# Antibody recognition of the ATP synthase epsilon subunit

The target was the ATP synthase F1 sector epsilon subunit from Actinomycetes.

Target sequence: MASGRSLQVEVVSHEGRLWHGSAASVQIPTVDGSLGVLPGRQPLLAQLGEGAVTVTRSDEVTSFTVSGGFASVDNDYVTIVADHAIVVVQ

Starting antibody Fv: VH: QVQLVQSGAEVKKPGASVKVSCKASGYTFTSDDINWMRQAPGQGLEWMGWIFPGNGNTTYADKFQGRVTFTLDTSISTAYMELSRLRSDDTAVYYCAREKVIGRPGPPTLDIWGQGTLVTVSS VL: DVVMTQSPLSLPVTLGQPASISCRSSQSLLNSVGNLLLHWYLQKPGQSPQLLIYLASKRFSGVPDRFSGSGSGTDFTLKISRVEAEDVGVYYCMQSYNGPYTFGQGTKLEIK

Structure prediction before any mutation:
């Protein structure tokens, strides 16, 4: 049913769109704690805290240090709109 | 002014490949997706996928997976769509369009389209 | 895939009269932020599509105020308060809520 699905993820900040692509998962720092998102997640809207957004693909991991903003999940689309974000190479 | 200018019309034989270019000007090329659509003669619009020039990531519509490739040359602000193993039913006008991101100023949809590139596949 | 169904497919209109085009989606286009991810395009004869209305109801820059959009969830309407000669062409709705992005079949507007 949801087998073989992936997330469509975008990371946006005041500096522009920093990342767009498919992903297996994303880890999001929210004000209420760390949130892991996999395909099939019910719709949600969360306030970003301070910490790392980690986007995991089969062939790479990309991290962003964020502070403030929001994240939304809608039918496997994950949109992270950060007030401030810096790409972290791992 | 924001503009997408596509390469000229092509005539191809079945089994060949075609590569259509889409040159952007008037905005920061790496900031917004480039989407590709096609329109067969007298038909509606069909989405083929997108590429994000900021990191080169792509998504292809399932129908075209394995036959279409999107590429970039960021040094000249140009996106390319290559469709291989052409069939007669691939005859269409191919369009590129810019997609703005939600949460930033401007319309978060396909706001600027190229002029289209007619690809004719015939024996 | 999200199916977009337009009606009518052919729309002859007397110059100066109102016109209305319907678009229905097979699932809700409302996202968690509260946006309706439904957009309207016009393809004039011999031209590429051009954006008219985005997010169901917002007019794109330069679009005359005789064009308006409305809708909720799955049912959307494009209205032209007074049709002018330059309004001739094919109108498409498009959803960007879920991949693949999908278009309605188009509504051909003609002056009768």
């Amino acid at each position: 049913m949801a087998s073989g699905r992936s997330l469509q993820v975008e990371v946006v900040s005041h500096e522009g769109r920093l990342w767009h692509g498919s992903a297996a998962s994303v880890q999001i720092p929210t004000v209420d704690g760390s949130l892991g998102v996999l395909p099939g997640r019910q719709p949600l809207l969360a306030q970003l805290g301070e910490g790392a957004v980690t986007v995991t693909r089969s062939d790479e991991v990309t991290s962003f240090t964020v502070s403030g903003g929001f994240a939304s999940v809608d039918n496997d689309y994950v949109t992270i709109v950060a007030d401030h974000a810096i790409v972290v190479v791992q | 002014q924001v503009q997408l200018v596509q390469s000229g019309a092509e005539v191809k034989k079945p089994g060949a490949s075609v590569k259509v270019s889409c040159k952007a000007s008037g905005y920061t090329f790496t900031s917004d997706d480039i989407n590709w659509m096609r329109q067969a003669p007298g038909q509606g619009l069909e989405w083929m996928g997108w590429i994000f020039p900021g990191n080169g990531n792509t998504t292809y519509a399932d129908k075209f997976q394995g036959r279409v490739t999107f590429t970039l040359d960021t040094s000249i602000s140009t996106a390319y769509m290559e469709l291989s193993r052409l069939r007669s039913d691939d005859t269409a006008v191919y369009y590129c369009a810019r997609e703005k991101v939600i949460g930033r100023p401007g319309p978060p949809t396909l706001d600027i389209w190229g002029q289209g590139t007619l690809v004719t596949v015939s024996s | 895939d999200v199916v977009m169904t337009q009606s009518p497919l052919s729309l002859p209109v007397t110059l100066g009269q109102p016109a209305s085009i319907s678009c229905r989606s097979s699932q809700s286009l409302l996202n968690s932020v509260g946006n309706l991810l439904l957009h309207w395009y016009l393809q004039k004869p011999g031209q590429s599509p051009q954006l008219l209305i985005y997010l169901a109801s917002k007019r794109f820059s330069g679009v005359p105020d005789r064009f308006s959009g409305s809708g909720s969830g799955t049912d959307f309407t494009l209205k032209i308060s007074r049709v002018e000669a330059e309004d001739v062409g094919v109108y498409y709705c498009m959803q960007s809520y879920n991949g693949p992005y999908t278009f309605g079949q188009g509504t051909k507007l003609e002056i009768k």

All structures and binding effects were computed rather than measured, with a model scoring each interface.

## 1. H:N57->G + L:N98->S

H: and L: mark the antibody's heavy and light chains, each numbered sequentially, and target residues have no prefix. H:N57 hydrogen-bonded to the H20 backbone and lay against H20 and G21, while L:N98 hydrogen-bonded to N75. The edited design was predicted to bind worse, so the starting antibody remained the incumbent. No reliable pose emerged. Shorter side chains may have forfeited those bonds, but neither edit was tested alone.

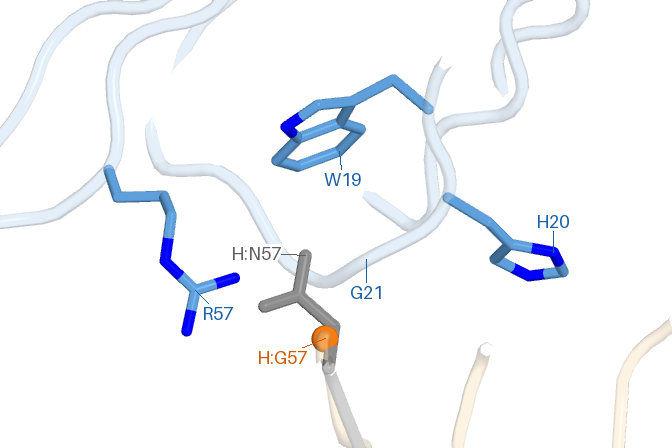
H:N57->G near W19, H20 and G21, with the old side chain gray, the new one orange and target residues blue. Here and below, any dashes link polar atoms that lie close in one sampled model; the discussion ignores those that don't recur across predictions.

## 2. H:D33->T

H:D33, in CDR-H1, formed a salt bridge with R17 and a hydrogen bond to H20. With threonine there, the design underperformed in silico. Its placement was uncertain, but removing the negative charge that paired with R17 was the likely cost.

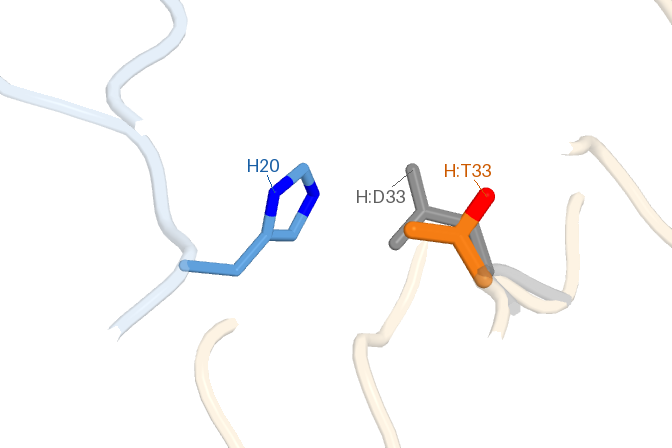
H:D33->T beside H20, with the old binder laid onto the new pose.

## 3. H:F52->Y

The ring of H:F52, in CDR-H2, rested against R17, W19 and H20. Tyrosine made the antibody less likely to bind, by the model. The pose was unresolved, though the result suggested that this site accommodated an added hydroxyl poorly.

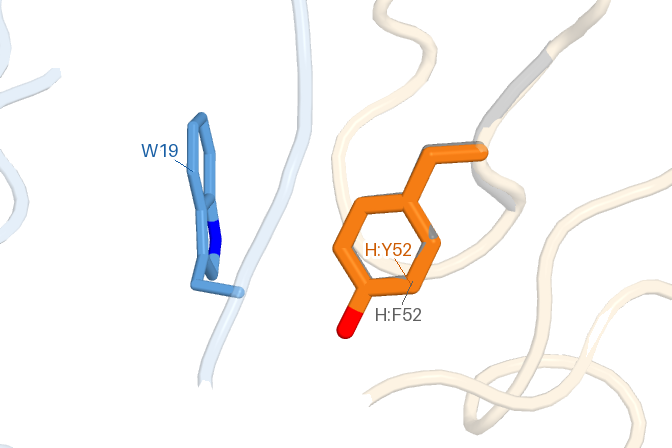
H:F52->Y beside W19, with the old binder superimposed on the new pose.

## 4. H:F52->E + L:N98->T

These edits replaced the same ring and the CDR-L3 amide that bonded to N75. The modelled interaction got weaker, and no dependable pose was found. Trading an aromatic face for a carboxylate plausibly cost packing, although the light-chain edit may have contributed.

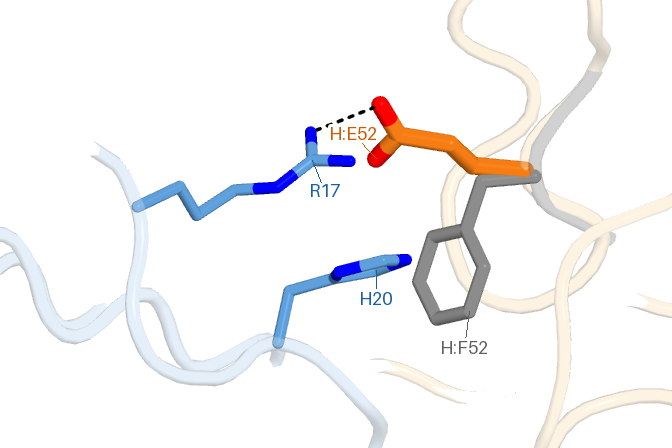
H:F52->E near R17 and H20, with the old binder overlaid on the new pose.

## 5. H:N55->D + H:V101->P

H:N55 hydrogen-bonded to the H20 backbone, and H:V101, in CDR-H3, touched V12 and R17. Predicted binding was about the same, and the incumbent stayed. Aspartate kept a backbone bond and met W19, proline preserved valine's contacts, and H:R104 reached G16. Both replacements apparently did much the same work as their predecessors.

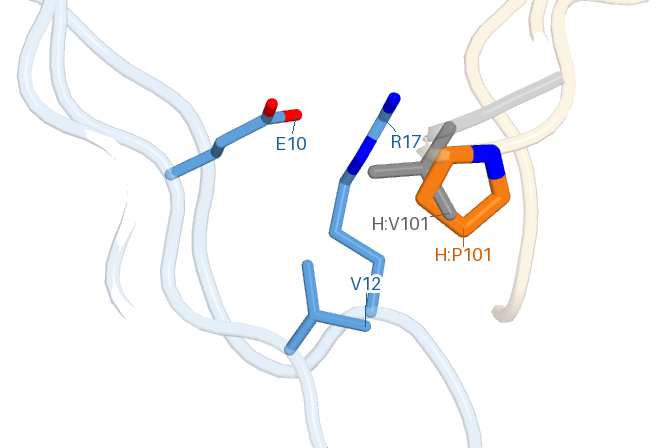
H:V101->P among E10, V12 and R17.

## 6. L:N31->R + L:S32->I

In CDR-L1, L:N31 leaned on D74, while L:S32 hydrogen-bonded to D74 and the L44 backbone. The pair of edits outperformed in silico and was carried forward. Arginine formed a salt bridge with D74 and lay against Y77. Isoleucine gave up serine's side-chain bonds but packed against P43 and L44, keeping the backbone bond to D74. L:Y97 lost its packing on D74. Charge pairing and nonpolar burial could each have helped.

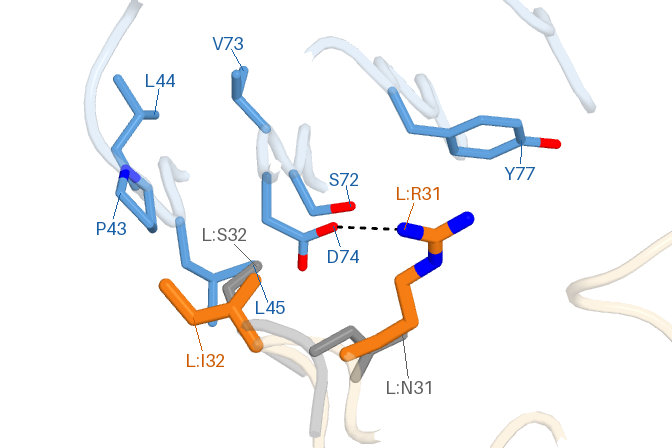
L:N31->R + L:S32->I with P43, L44, D74 and Y77.

## 7. L:N98->Q + L:G99->Y

In the new incumbent, L:N98 only grazed N75, and L:G99 had no persistent contact. This design was superior by the score, and both edits were kept. Glutamine met Y77, while tyrosine packed against Q8 and Y77, hydrogen-bonded to H20 and bonded through its backbone to Y77. Nearby, L:Y97 gained a bond to D74 and lost packing on N75, and the L:R31 salt bridge gave way to simple contact. The broader CDR-L3 footprint probably outweighed these losses.

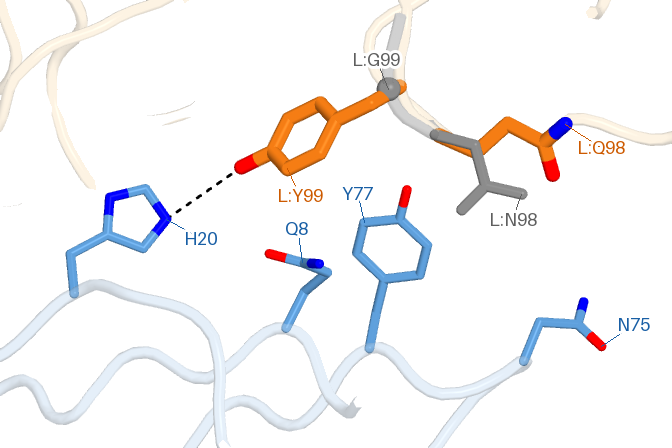
L:N98->Q + L:G99->Y with Q8, H20, N75 and Y77.

## 8. H:V101->I + L:R31->N

H:V101 sat against V12 and R17, and L:R31 against D74 and Y77. The design was inferior by the score. Isoleucine retained valine's partners, whereas the restored asparagine left Y77 and scarcely reached D74. A hydrogen bond to N75 also passed from L:Y97 to L:Q98. Losing arginine's reach seemed the likelier cause, though the edits were not separated.

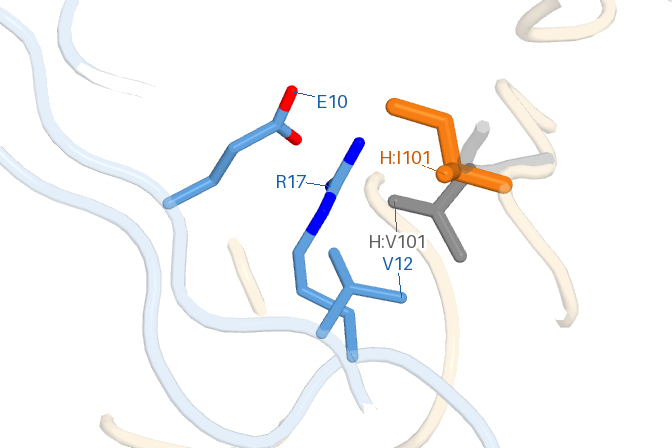
H:V101->I near E10, V12 and R17.

## 9. L:L30->Y

L:L30 made only glancing contact with D74. With tyrosine in its place, the modelled interaction weakened. The new ring was equally peripheral, but L:I32 lost its packing against P43 and L44, and L:Y97 exchanged its D74 bond for packing on N75. The larger residue may have disturbed its neighbors indirectly.

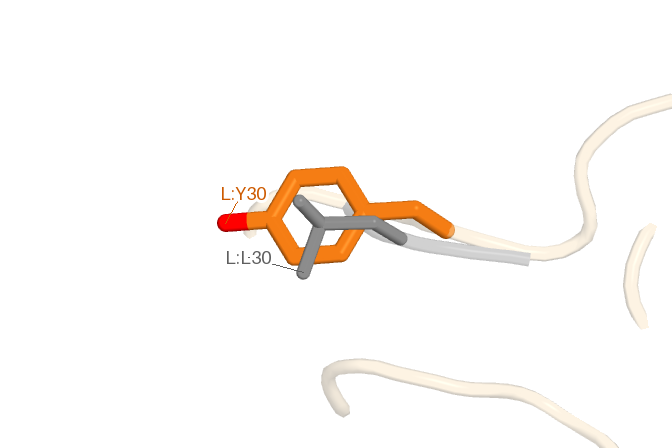
L:L30->Y, with no target residue close enough to draw.

## 10. H:P108->S

H:P108, in CDR-H3, had no lasting contact with the target. The serine design was predicted to bind better and became the incumbent. H:S108 hydrogen-bonded to R17, already the partner of H:D33. A small hydroxyl group suits arginine's several hydrogen-bond donors and probably explained the gain, though release of proline's backbone constraint may also have mattered.

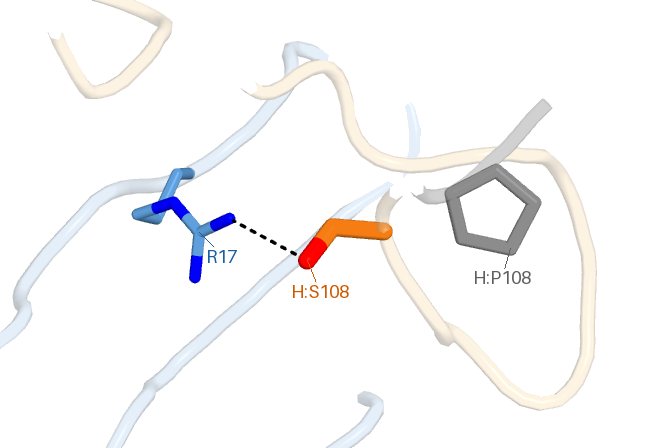
H:P108->S beside R17.

## 11. H:R104->G + L:R31->Y

In this incumbent, H:R104 formed a salt bridge with D83, and L:R31 spanned D74 and Y77. Replacing both made the antibody far less likely to bind, by the model. Glycine held no stable contact. Tyrosine touched D74 and bonded to S72 but missed Y77, and the CDR-L3 contacts around N75 and Y77 rearranged. Removing two long, positive side chains near acidic residues was plausibly costly, but their shares were unknown.

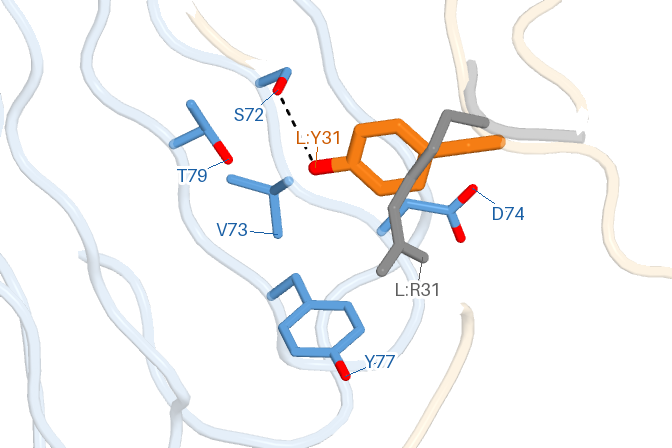
L:R31->Y near S72, D74 and Y77.

## 12. L:I32->N + L:Y99->F

L:I32 covered P43, L44 and D74, while L:Y99 engaged Q8, H20 and Y77. This design underperformed the incumbent in silico. Asparagine hydrogen-bonded to S72 and the backbones of L44 and V73 but abandoned the nonpolar packing. Phenylalanine, lacking a hydroxyl for H20, kept only Q8, and L:Q98 lost Y77. The new polar bonds, which carry a desolvation cost, apparently did not repay the combined losses.

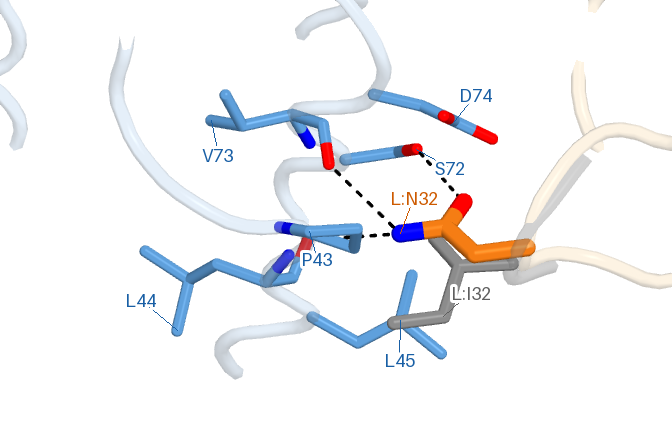
L:I32->N among P43, L44, S72, V73 and D74.

## 13. H:F52->E

H:F52 now lay across R17, L18, W19 and H20. With glutamate as the sole edit, the antibody was predicted to bind far worse. It could not be placed with confidence, but the drop supported the inference that this stretch favored a nonpolar ring over a charge.

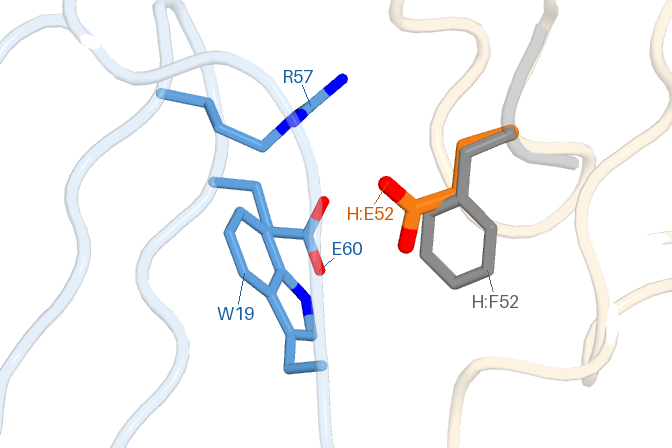
H:F52->E with W19, R57 and E60, the old binder laid onto the new pose.

## 14. H:F52->Y + H:N55->D

H:F52 covered R17 through H20, and H:N55 bonded to the H20 backbone. The modelled interaction got much weaker. Tyrosine bonded to the R17 backbone but lost L18, while aspartate merely brushed W19 and H20. Although CDR-L3 gained contacts with N75, H:V101 and H:S108 let go of R17, and H:R104 lost its salt bridge. Designs 3 and 5 pointed to tyrosine as the likelier cause, perhaps because its hydroxyl shifted the heavy chain's fit.

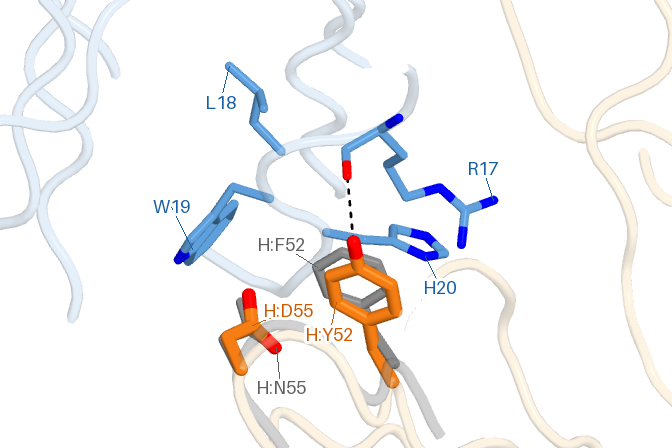
H:F52->Y + H:N55->D against R17, L18, W19 and H20.

## 15. H:E99->M + H:R104->K

H:E99 lay at the fringe of R17, and H:R104 paired with D83. The design was about level by the score, leaving the incumbent in place. Methionine bonded to R17 through its own backbone, while lysine lost D83 and only skimmed H14. Either the changes offset each other or that salt bridge contributed little.

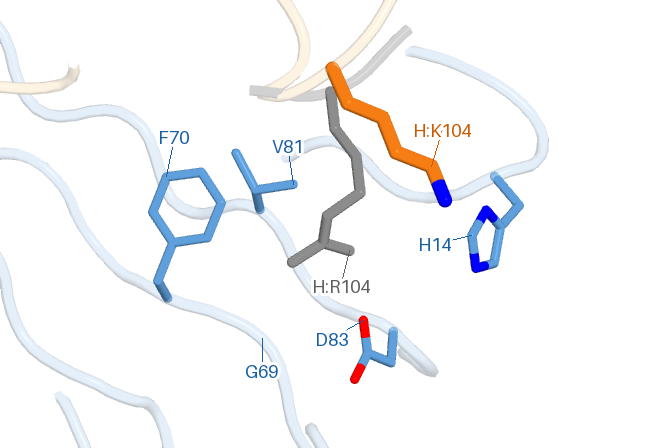
H:R104->K near H14, F70 and D83.

## What the predictions favored

Design 10 was the best overall and was predicted to bind far better than the start. It carried H:P108->S + L:N31->R + L:S32->I + L:N98->Q + L:G99->Y.

Final sequence: VH: QVQLVQSGAEVKKPGASVKVSCKASGYTFTSDDINWMRQAPGQGLEWMGWIFPGNGNTTYADKFQGRVTFTLDTSISTAYMELSRLRSDDTAVYYCAREKVIGRPGPSTLDIWGQGTLVTVSS VL: DVVMTQSPLSLPVTLGQPASISCRSSQSLLRIVGNLLLHWYLQKPGQSPQLLIYLASKRFSGVPDRFSGSGSGTDFTLKISRVEAEDVGVYYCMQSYQYPYTFGQGTKLEIK

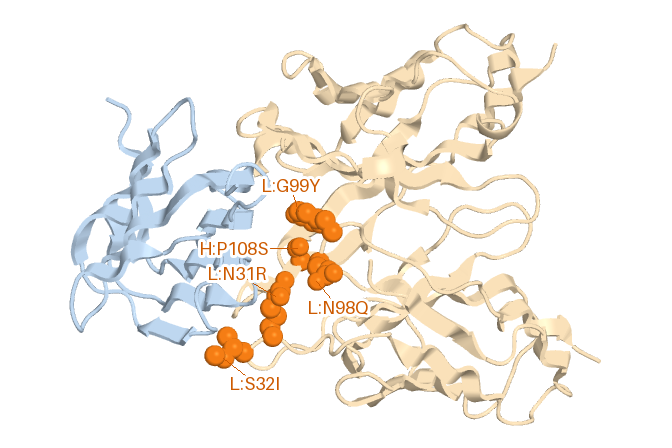
The final complex, with the target pale blue, the binder pale orange and side chains that differ from the start as orange spheres.

Along the target's R17 to G21 stretch, the predictions favored phenylalanine at H:52, an acid at H:33 and a small hydroxyl side chain at H:108, each supported by a single edit. H:W50 and H:N57 supplied further contacts with H20.

Around D74 and Y77, they favored a long arginine at L:31, nonpolar isoleucine at L:32 against P43 and L44, glutamine at L:98, and tyrosine at L:99 reaching across to H20. These preferences rested on paired edits, as did the apparent tolerance for aspartate at H:55, proline at H:101, methionine at H:99 and lysine at H:104.

The predictions disfavored a hydroxyl or negative charge at H:52, loss of the H:33 acid, tyrosine at L:30, and removal of both the H:104 and L:31 arginines. Added hydrogen bonds tended to accompany better predicted binding when the surrounding packing survived, and worse when they displaced it.